# Mutating a minibinder against a Clostridium scindens ABC transporter ATP-binding protein

The target was an ABC transporter ATP-binding protein from Clostridium scindens, possibly just one domain of it.

Target sequence: MEEVSNVEVLIEARDLCKYYPVKAKKIFEKNKKVRAVEKLNLSIRKGSTFGLVGESGCGKSTTGQMLSEIVSATQGEILYQDKPLREMNRMERAAVRKKIQMVFQDPYSSLNPKRTIEWTLEEPLKSCTKLGKKERKQKVQEILKIVGLDESYGQRYPGELSGGQRQRVSIAAALILDPEFVIADESVSALDVSVQAQILNLLQKLQKEKGLTYLFISHDLNVVQYMSDEIGVMYLGRRR

Starting minibinder: DVINELIDFLENRVIFKVSANPEGGNGQFFGDVRFFTDEQKKRFVEFIQELEARGLMNDFFEKLDRRVREKQ

Co-folded model of the target and the binder:
């Protein structure tokens, strides 16, 4: 039997739940809740890609949002390198938040069309570091080169870029804080097939060069097969 | 058939664990598969694609859930 895991677990979800309330419609009805994620348990090994697939509405994106702390869990816990986030002090939590970054499906809706690419890439550095302006500009130039864009792209606006170039900027924004764990949520689904391949190859190159760990959320099984070392499948088991 | 073939594959050819069992509510289910080879990964993906194309994913997860409970 092959060794199951001798590799350090970077992030773990234990009995993770997310519920949303729904108002009762009639006088004697109890308030209802939508169980977007119910008792999810997963472990993601350092340096690997975990592919998460499932039908629309099954909780894939909510899972990613909880692991990135964009959405708070209703129940359960998240452990980072075997330490529960609830046991971390404020400074430790802030450090973990820099180590966990997300790449979203539609970078055009997340990029401010009235701001340059340089402005957008500097924002994480301004929010999360004490770097001066000179150091921030240097990091912006470096990250543009890393994602395969010339440094002159810093002066451009999102409307001056192709979809693939905007996605490279979105990846750059996620990587500029030197994360350990990156959640890619449908990150290529809006791109043409040939452009998808370029972005997937970029993500693989970055993983090798920087030792990144990925959660890769997609409805496209061919993309998940290409990217993933381990595959998790979510579904809605309905009683009908 | 395809459901039984996939269950046999999961039990005998790969490392598989059910890491989330719905207790109530909307009944989410989560299965985690780790592969030894790229061919196993390809075969797994082909199984899932066939189940989805035939509308059999819920039937598969219900049968899988019963098998997991029987082994506890």
């Amino acid at each position: 039997m092959e060794e199951v895991s001798n590799v350090e677990v970077l992030i773990e979800a234990r009995d993770l739940c997310k519920y949303y309330p729904v108002k009762a419609k009639k006088i004697f009805e109890k308030n209802k809740k939508v169980r977007a994620v119910e008792k999810l348990n997963l472990s993601i090994r350092k340096g690997s890609t975990f592919g998460l697939v499932g039908e629309s509405g099954c909780g894939k994106s909510t899972t990613g949002q909880m692991l990135s702390e964009i959405v708070s869990a209703t129940q359960g816990e998240i452990l980072y390198q075997d330490k529960p986030l609830r046991e971390m002090n404020r400074m430790e939590r802030a450090a973990v938040r820099k180590k966990i970054q997300m790449v979203f499906q539609d970078p055009y809706s997340s990029l401010n069309p009235k701001r340059t690419i340089e402005w957008t890439l500097e924002e994480p550095l301004k929010s999360c570091t004490k770097l001066g302006k000179k150091e921030r500009k240097q990091k912006v130039q470096e990250i543009l080169k890393i994602v395969g864009l010339d440094e002159s792209y810093g002066q451009r606006y999102p409307g001056e870029l192709s979809g693939g170039q905007r996605q490279r900027v979105s990846i750059a924004a996620a990587l500029i804080l030197d994360p350990e764990f990156v959640i890619a949520d449908e990150s290529v689904s809006a791109l043409d097939v040939s452009v998808q391949a370029q972005i997937l190859n970029l993500l693989q190159k970055l993983q090798k060069e920087k030792g990144l760990t990925y959660l890769f959320i997609s409805h496209d099984l061919n993309v998940v097969q290409y990217m993933s070392d381990e595959i998790g499948v979510m579904y809605l088991g309905r009683r009908r | 058939d395809v459901i039984n073939e996939l269950i046999d594959f999961l039990e005998n050819r790969v490392i598989f664990k059910v890491s989330a069992n719905p207790e109530g509510g909307n009944g989410q289910f989560f299965g985690d598969v780790r592969f030894f080879t790229d061919e196993q990964k390809k075969r797994f993906v082909e199984f899932i694609q066939e189940l989805e194309a035939r509308g059999l994913m819920n039937d598969f997860f219900e049968k899988l859930d019963r098998r997991v409970r029987e082994k506890q």

All structures and binding effects here were predicted by a model rather than measured, so experiments could tell a different story.

## Round 1: Gln28Leu/Arg34Ser/Phe36Lys

Gln28Leu/Arg34Ser/Phe36Lys reduced predicted binding relative to the starting design, which remained the parent sequence. In the binder's second strand, Gln28 had hydrogen-bonded to the backbone of target Ala36, Glu38 and Cys58. Leucine's side chain cannot do that, and the residue sat against target Tyr235 instead. Ser34 hydrogen-bonded to target Glu230, while loop position 36 contributed little either way. The lost glutamine bonds were a plausible cause, though not an isolated one.

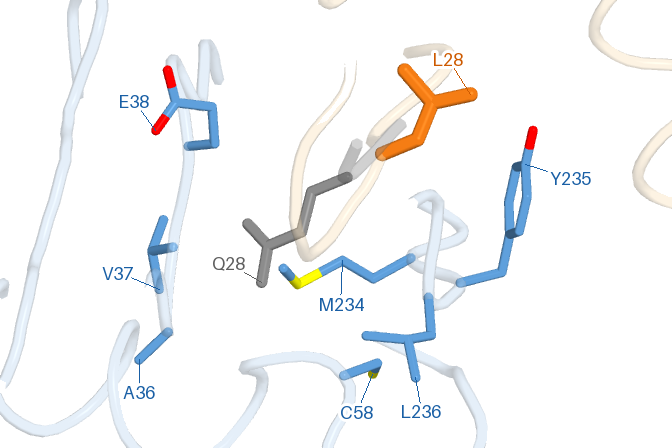
Gln28Leu, with the old side chain gray, the new one orange, and target residues including Ala36, Glu38, Cys58 and Tyr235 blue. Throughout, dashed lines are the polar contacts of just the one model drawn; the text counts only contacts that most of the models share.

## Round 2: Gly24Asp/Gly25Asp/Phe36His

The Gly24Asp/Gly25Asp/Phe36His variant was predicted to bind far more weakly than the parent sequence. The contacts did not explain this: binder Asp24 gained a salt bridge with target Arg35, binder Arg34 gained one with target Glu230, and positions 25 and 36 stayed peripheral. The binder's loop may have needed backbone angles that glycine adopts more easily.

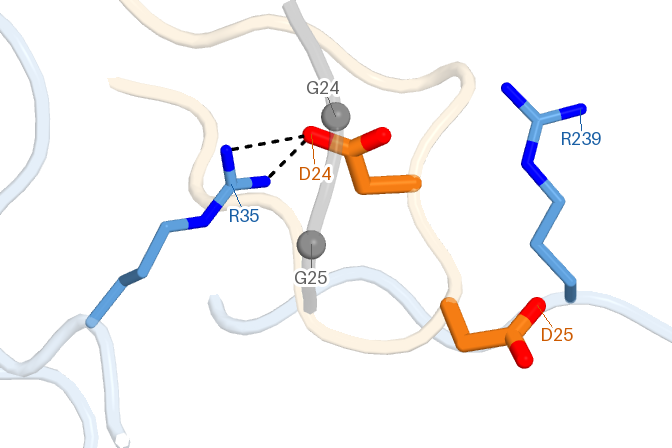
Gly24Asp and Gly25Asp near target Arg35 and Arg239, with the old binder laid onto the new pose.

## Round 3: Glu23Met/Val33Thr

Predicted binding fell sharply with Glu23Met/Val33Thr, and the complex could not be modelled reliably. In the parent sequence, Glu23 formed a salt bridge with target Lys39, and Val33 paired backbone to backbone with target Ile231. Methionine removed the charge, while threonine put a hydroxyl beside a hydrophobic stretch of the target. That polarity may have been costly, but the two effects were not separated.

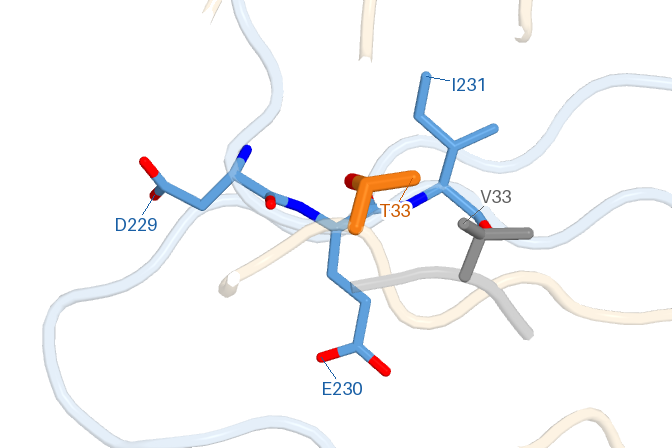
Val33Thr near target Asp229, Glu230 and Ile231, with the variant laid onto the earlier pose.

## Round 4: Glu23Met/Phe30Met/Phe61Tyr

Glu23Met/Phe30Met/Phe61Tyr greatly reduced predicted binding. Binder Phe30 had filled a hydrophobic patch formed by target Leu40, Leu42, Phe50, Leu52, Gly232 and Met234, whereas the slimmer Met30 reached only Leu40 and Leu42. Met23 lacked the salt bridge to target Lys39, and the binder shifted, with Tyr61 lying against target Glu55, Tyr235 and Arg238. The new third-helix contacts apparently could not offset an underfilled patch.

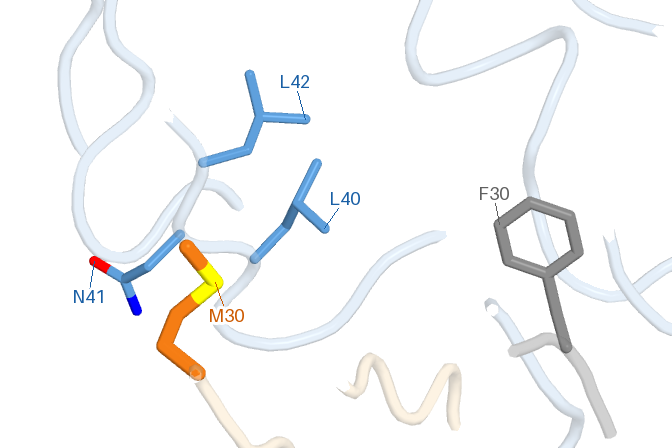
Phe30Met beside target Leu40, Asn41 and Leu42, with the old binder superposed on the new pose.

## Round 5: Glu23Ile/Phe29Tyr/Asn58Gln

With Glu23Ile/Phe29Tyr/Asn58Gln, predicted binding improved, and this variant became the parent sequence. In the binder's third helix, Asn58 had only grazed the target, but the longer Gln58 rested on target Tyr235 and hydrogen-bonded to the backbone of Arg238. Tyr29 kept its backbone pairing with target Tyr235 and added contact with Gly237. Binder Asp59 also gained a salt bridge to target Arg240.

Glutamine's reach may have helped, though credit could not be assigned. Ile23 gave up the bridge to target Lys39, so that bridge looked dispensable, casting suspicion on the other mutations in rounds 3 and 4.

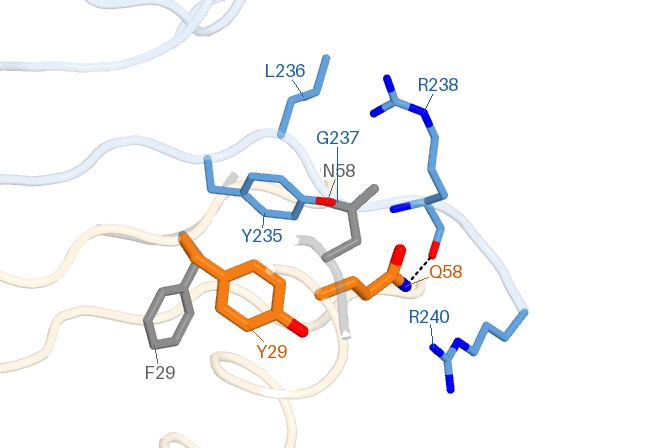
Asn58Gln and Phe29Tyr with target Tyr235, Gly237, Arg238 and Arg240.

## Round 6: Val33Tyr/Phe61Met

Val33Tyr/Phe61Met was predicted to bind much more weakly than the new parent sequence and gave no dependable structure. Binder Val33 had paired with target Ile231, and Phe61 had covered target Val233 and Tyr235. Together with round 3, this suggested that position 33 suited a compact, nonpolar, strand-favoring residue, although neither replacement was tested alone.

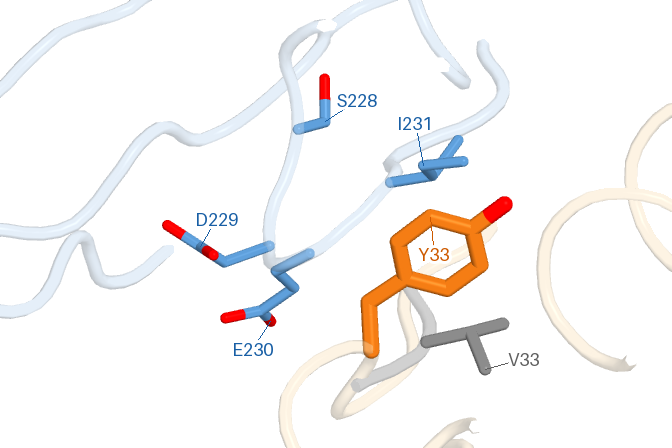
Val33Tyr near target Ser228 through Ile231, with the variant placed on the earlier pose.

## Round 7: Lys41Arg/Asp59Leu/Glu62Ile

A large drop in predicted binding followed Lys41Arg/Asp59Leu/Glu62Ile, leaving the binder's placement uncertain. Binder Asp59 and Glu62 had both formed salt bridges with target Arg240, which hydrophobic replacements cannot do. In the binder's second helix, Lys41 had hydrogen-bonded to the backbone of target Gln225 and Ser228, a spot that arginine's broader tip might fit poorly. Either change could have mattered.

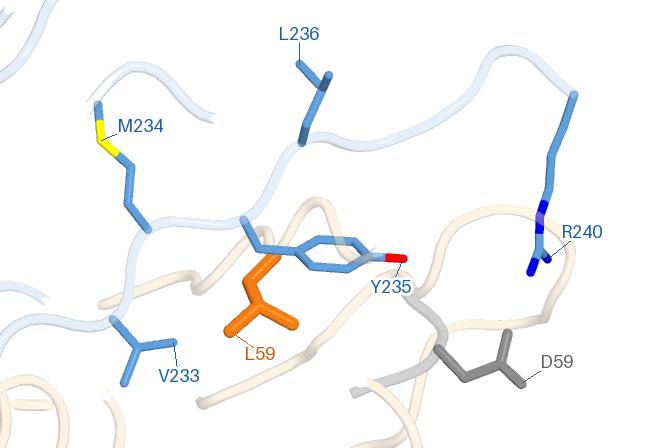
Asp59Leu with target Tyr235, Leu236 and Arg240, the variant overlaid on the earlier pose.

## Round 8: Ile23Val/Phe30Arg

Ile23Val/Phe30Arg severely reduced predicted binding, and no trustworthy pose emerged. Binder Ile23 had only brushed target Arg239, so trimming it seemed minor. The likelier culprit was Arg30, which would have buried a charge where phenylalanine had nestled among target Leu40, Leu52 and Met234.

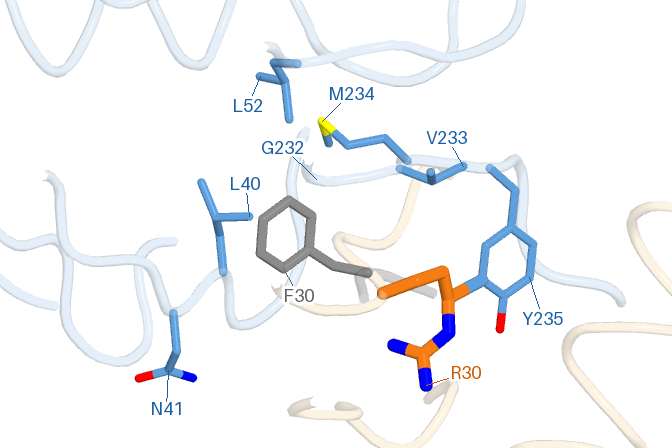
Phe30Arg with target residues including Leu40, Leu52, Gly232 and Met234.

## Round 9: Asp32Phe/Phe61Val

Predicted binding was far weaker for Asp32Phe/Phe61Val. Binder Phe32 still touched target Phe50, and the negative charge beside target Glu230 was gone, which might have looked helpful. However, Val61 kept target Tyr235 while losing Val233, and binder Arg34 and Lys42 lost contact with target Arg45 and Gln225, respectively. These modest changes did not clearly account for so large an effect.

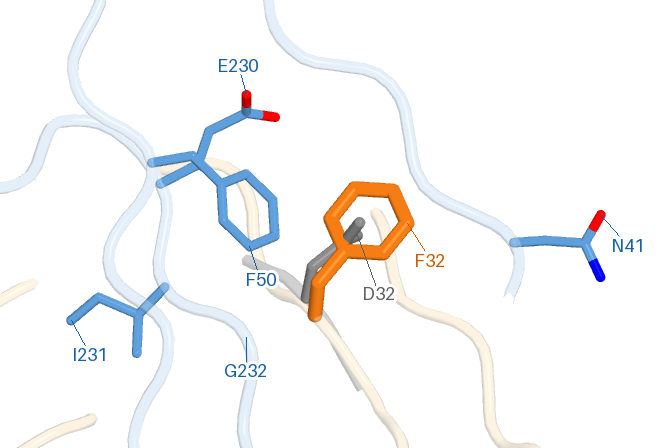
Asp32Phe near target Phe50, Glu230 and Ile231.

## Round 10: Gly27Val/Phe61Leu

Gly27Val/Phe61Leu was predicted to bind more tightly, and both mutations were carried forward. Val27 kept the backbone hydrogen bond to target Gly237 and added packing against Arg239. Valine also favors strands far more than glycine does, so it may have steadied the binder's second strand.

Binder Ile23 picked up target Ala36, while the bridge from binder Asp59 to target Arg240 disappeared. Leu61 touched target Tyr235 but not Val233, just as Val61 had, so losing that contact was unlikely to explain round 9 by itself.

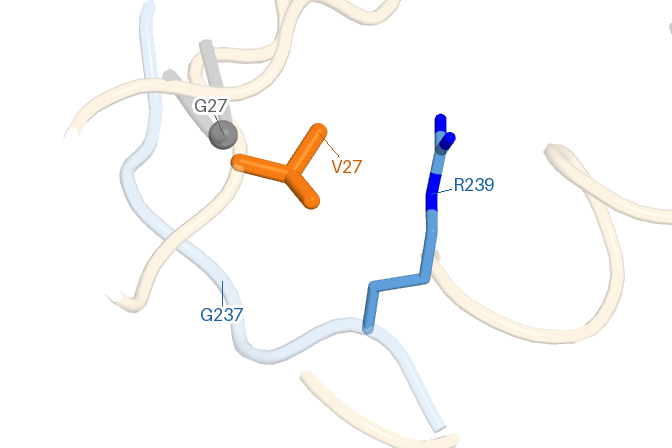
Gly27Val beside target Gly237 and Arg239.

## Round 11: Gly31Phe/Phe44Met

Against the updated parent sequence, Gly31Phe/Phe44Met strongly reduced predicted binding and yielded no reliable complex. Binder Gly31 had paired with the backbone of target Val233, while Phe44 pressed on target Ile231 and Val233 from the second helix. Removing that ring may have loosened the packing, or the new ring at position 31 may have crowded it.

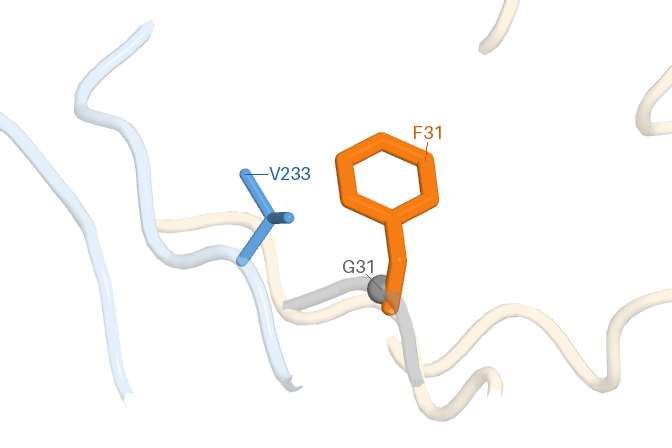
Gly31Phe next to target Val233.

## Round 12: Gly31His/Glu62Trp

Gly31His/Glu62Trp left predicted binding essentially unchanged and was not adopted. His31 preserved the backbone bond to target Val233, showing that glycine was not required there. Trp62 still lay against target Arg240 but formed no salt bridge. Either both mutations were tolerated or their effects cancelled.

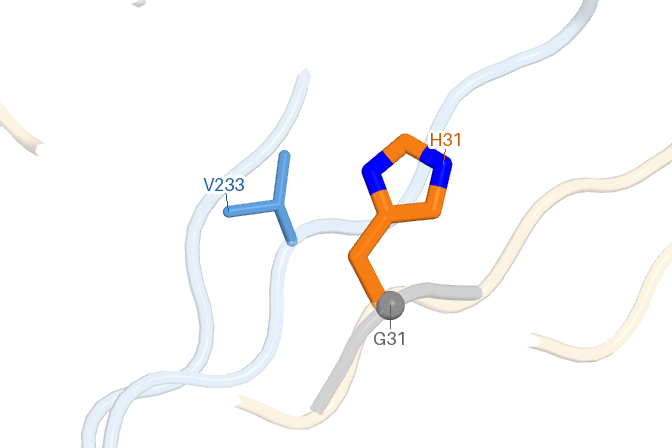
Gly31His next to target Val233.

## Round 13: Phe44Leu/Arg69Gln

Phe44Leu/Arg69Gln was predicted to bind far more weakly, with no well-defined bound position. Binder Arg69 had sat against target Arg239, so neutralizing it should, if anything, have eased repulsion. That pointed tentatively to position 44, where leucine may not have covered target Ile231 and Val233 as the aromatic ring had.

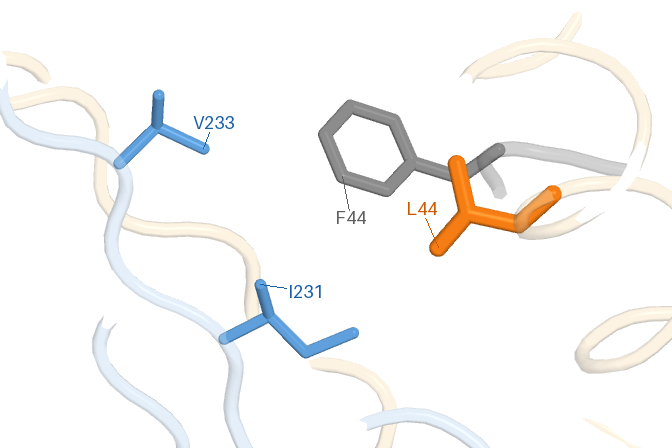
Phe44Leu with target Ile231 and Val233.

## Round 14: Asn26Pro/Gln28Tyr

Asn26Pro/Gln28Tyr caused a large loss of predicted binding. Tyr28 lacked glutamine's hydrogen bonds to target Ala36, Glu38 and Cys58, and the binder's strand slipped by one residue. Binder Pro26, Tyr28 and Phe30 now paired with target Gly237, Tyr235 and Val233, taking over from positions 27, 29 and 31. Leu28 had also paired with target Tyr235 in round 1, suggesting that Gln28 helped hold the strand in register, although proline may have contributed here.

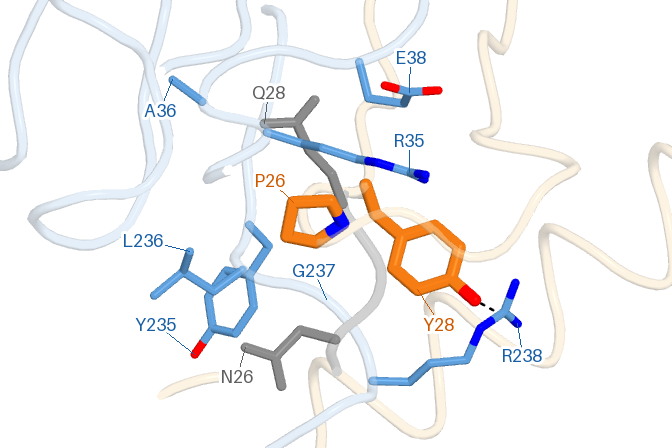
Gln28Tyr and Asn26Pro with target residues including Ala36, Glu38, Tyr235 and Gly237.

## Round 15: Gly31Asn/Glu52Asp/Gln58Met

For Gly31Asn/Glu52Asp/Gln58Met, predicted binding was greatly reduced and the pose was unresolved. Methionine could not reproduce the side-chain hydrogen bond from binder Gln58 to the backbone of target Arg238. Asparagine is also a poor strand former for the position opposite target Val233. Binder Glu52 had made little contact, though aspartate might have destabilized its helix. No single cause stood out.

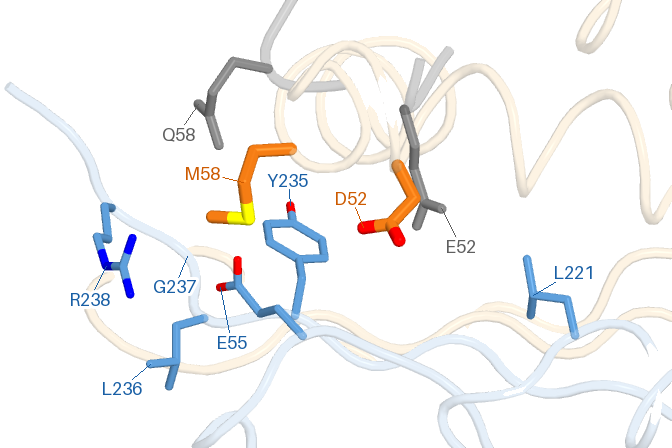
Gln58Met and Glu52Asp near target Leu221, Tyr235 and Arg238.

## Round 16: Gln49Glu/Glu62Tyr

Much weaker binding was predicted for Gln49Glu/Glu62Tyr, which could not be placed with confidence. Binder Gln49 had leaned on target Leu221 and hydrogen-bonded to Asn222. Tyr62 removed the charge that paired with target Arg240, but round 12 had tolerated an aromatic residue there. The negative charge at binder position 49 was therefore the stronger suspect.

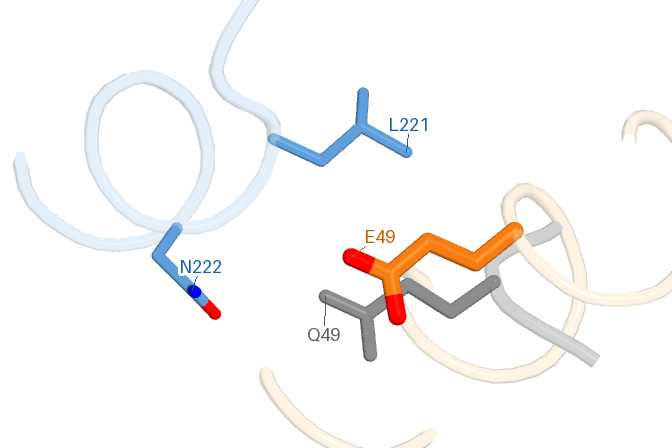
Gln49Glu beside target Leu221 and Asn222.

## Round 17: Gly31Leu/Gln49Lys

Gly31Leu/Gln49Lys improved predicted binding and became the parent sequence. Both positions kept their contacts: Leu31 paired with target Val233, and Lys49 touched target Leu221 and hydrogen-bonded to Asn222. Elsewhere, binder Gly25 gained a backbone bond to target Arg239, and binder Tyr29 and Gln58 settled against target Tyr235, while some packing on target Met234 and Gly237 was lost. Leucine may have stabilized the strand, and a preference for positive charge at position 49 would fit round 16, but neither effect was isolated.

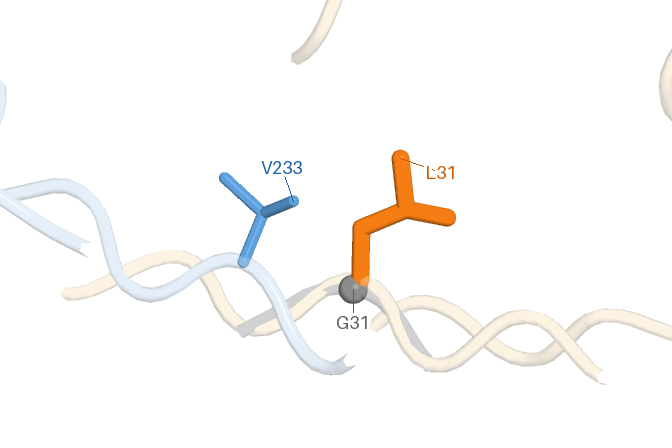
Gly31Leu next to target Val233.

## Round 18: Gln28Tyr/Phe44Arg

Gln28Tyr/Phe44Arg sharply reduced predicted binding and produced no credible complex. It removed both the glutamine that bonded to target Ala36, Glu38 and Cys58 and the ring that covered target Ile231 and Val233. Arginine was a poor chemical match for that hydrophobic surface, and earlier rounds suggested either loss could have been damaging.

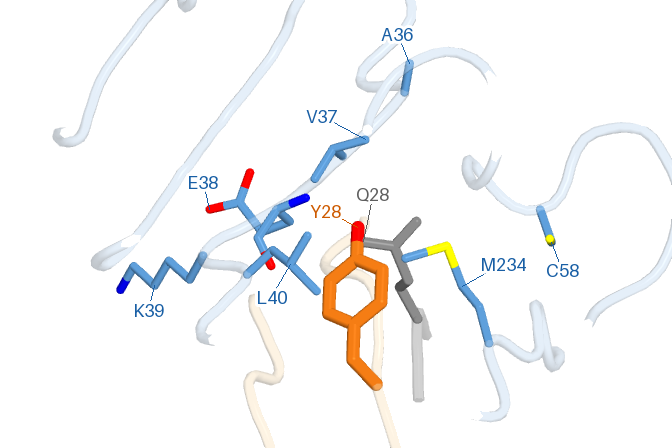
Gln28Tyr near target Ala36, Glu38 and Cys58, with the variant laid onto the earlier pose.

## The best design and what the predictions favor

The best design came from round 17 and was predicted to bind far more tightly than the start. It carried Glu23Ile/Gly27Val/Phe29Tyr/Gly31Leu/Gln49Lys/Asn58Gln/Phe61Leu.

Final sequence: DVINELIDFLENRVIFKVSANPIGGNVQYFLDVRFFTDEQKKRFVEFIKELEARGLMQDFLEKLDRRVREKQ

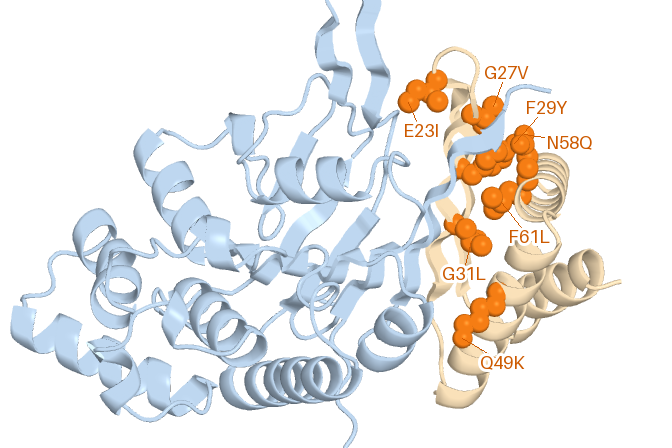
The whole final complex, with the target pale blue, the binder pale orange, and side chains that differ from the start as orange spheres.

The predictions favored a binder that extended the target's sheet, with binder positions 27, 29, 31 and 33 pairing with target Gly237, Tyr235, Val233 and Ile231. Valine, tyrosine, leucine and valine suited those positions. The apparent side-chain anchors were Gln28 for hydrogen bonds to the target backbone, Phe30 for the hydrophobic patch around target Leu40 and Leu52, and Phe44 over target Ile231 and Val233.

Around that core, the favored design placed Lys41 and Lys49 as hydrogen-bond donors along the target helix bearing Asn222 and Gln225. Its Gln58 reached the backbone of target Arg238, its Leu61 covered target Tyr235, and its acidic residues 59 and 62 faced target Arg240, though those salt bridges were not individually essential.

The predictions disfavored variants that replaced binder Gln28, Phe30, Val33 or Phe44, or put acids at positions 24, 25 or 49. Because mutations always came in combination, these preferences remained inferences, best supported where different substitutions at one position repeatedly reduced predicted binding.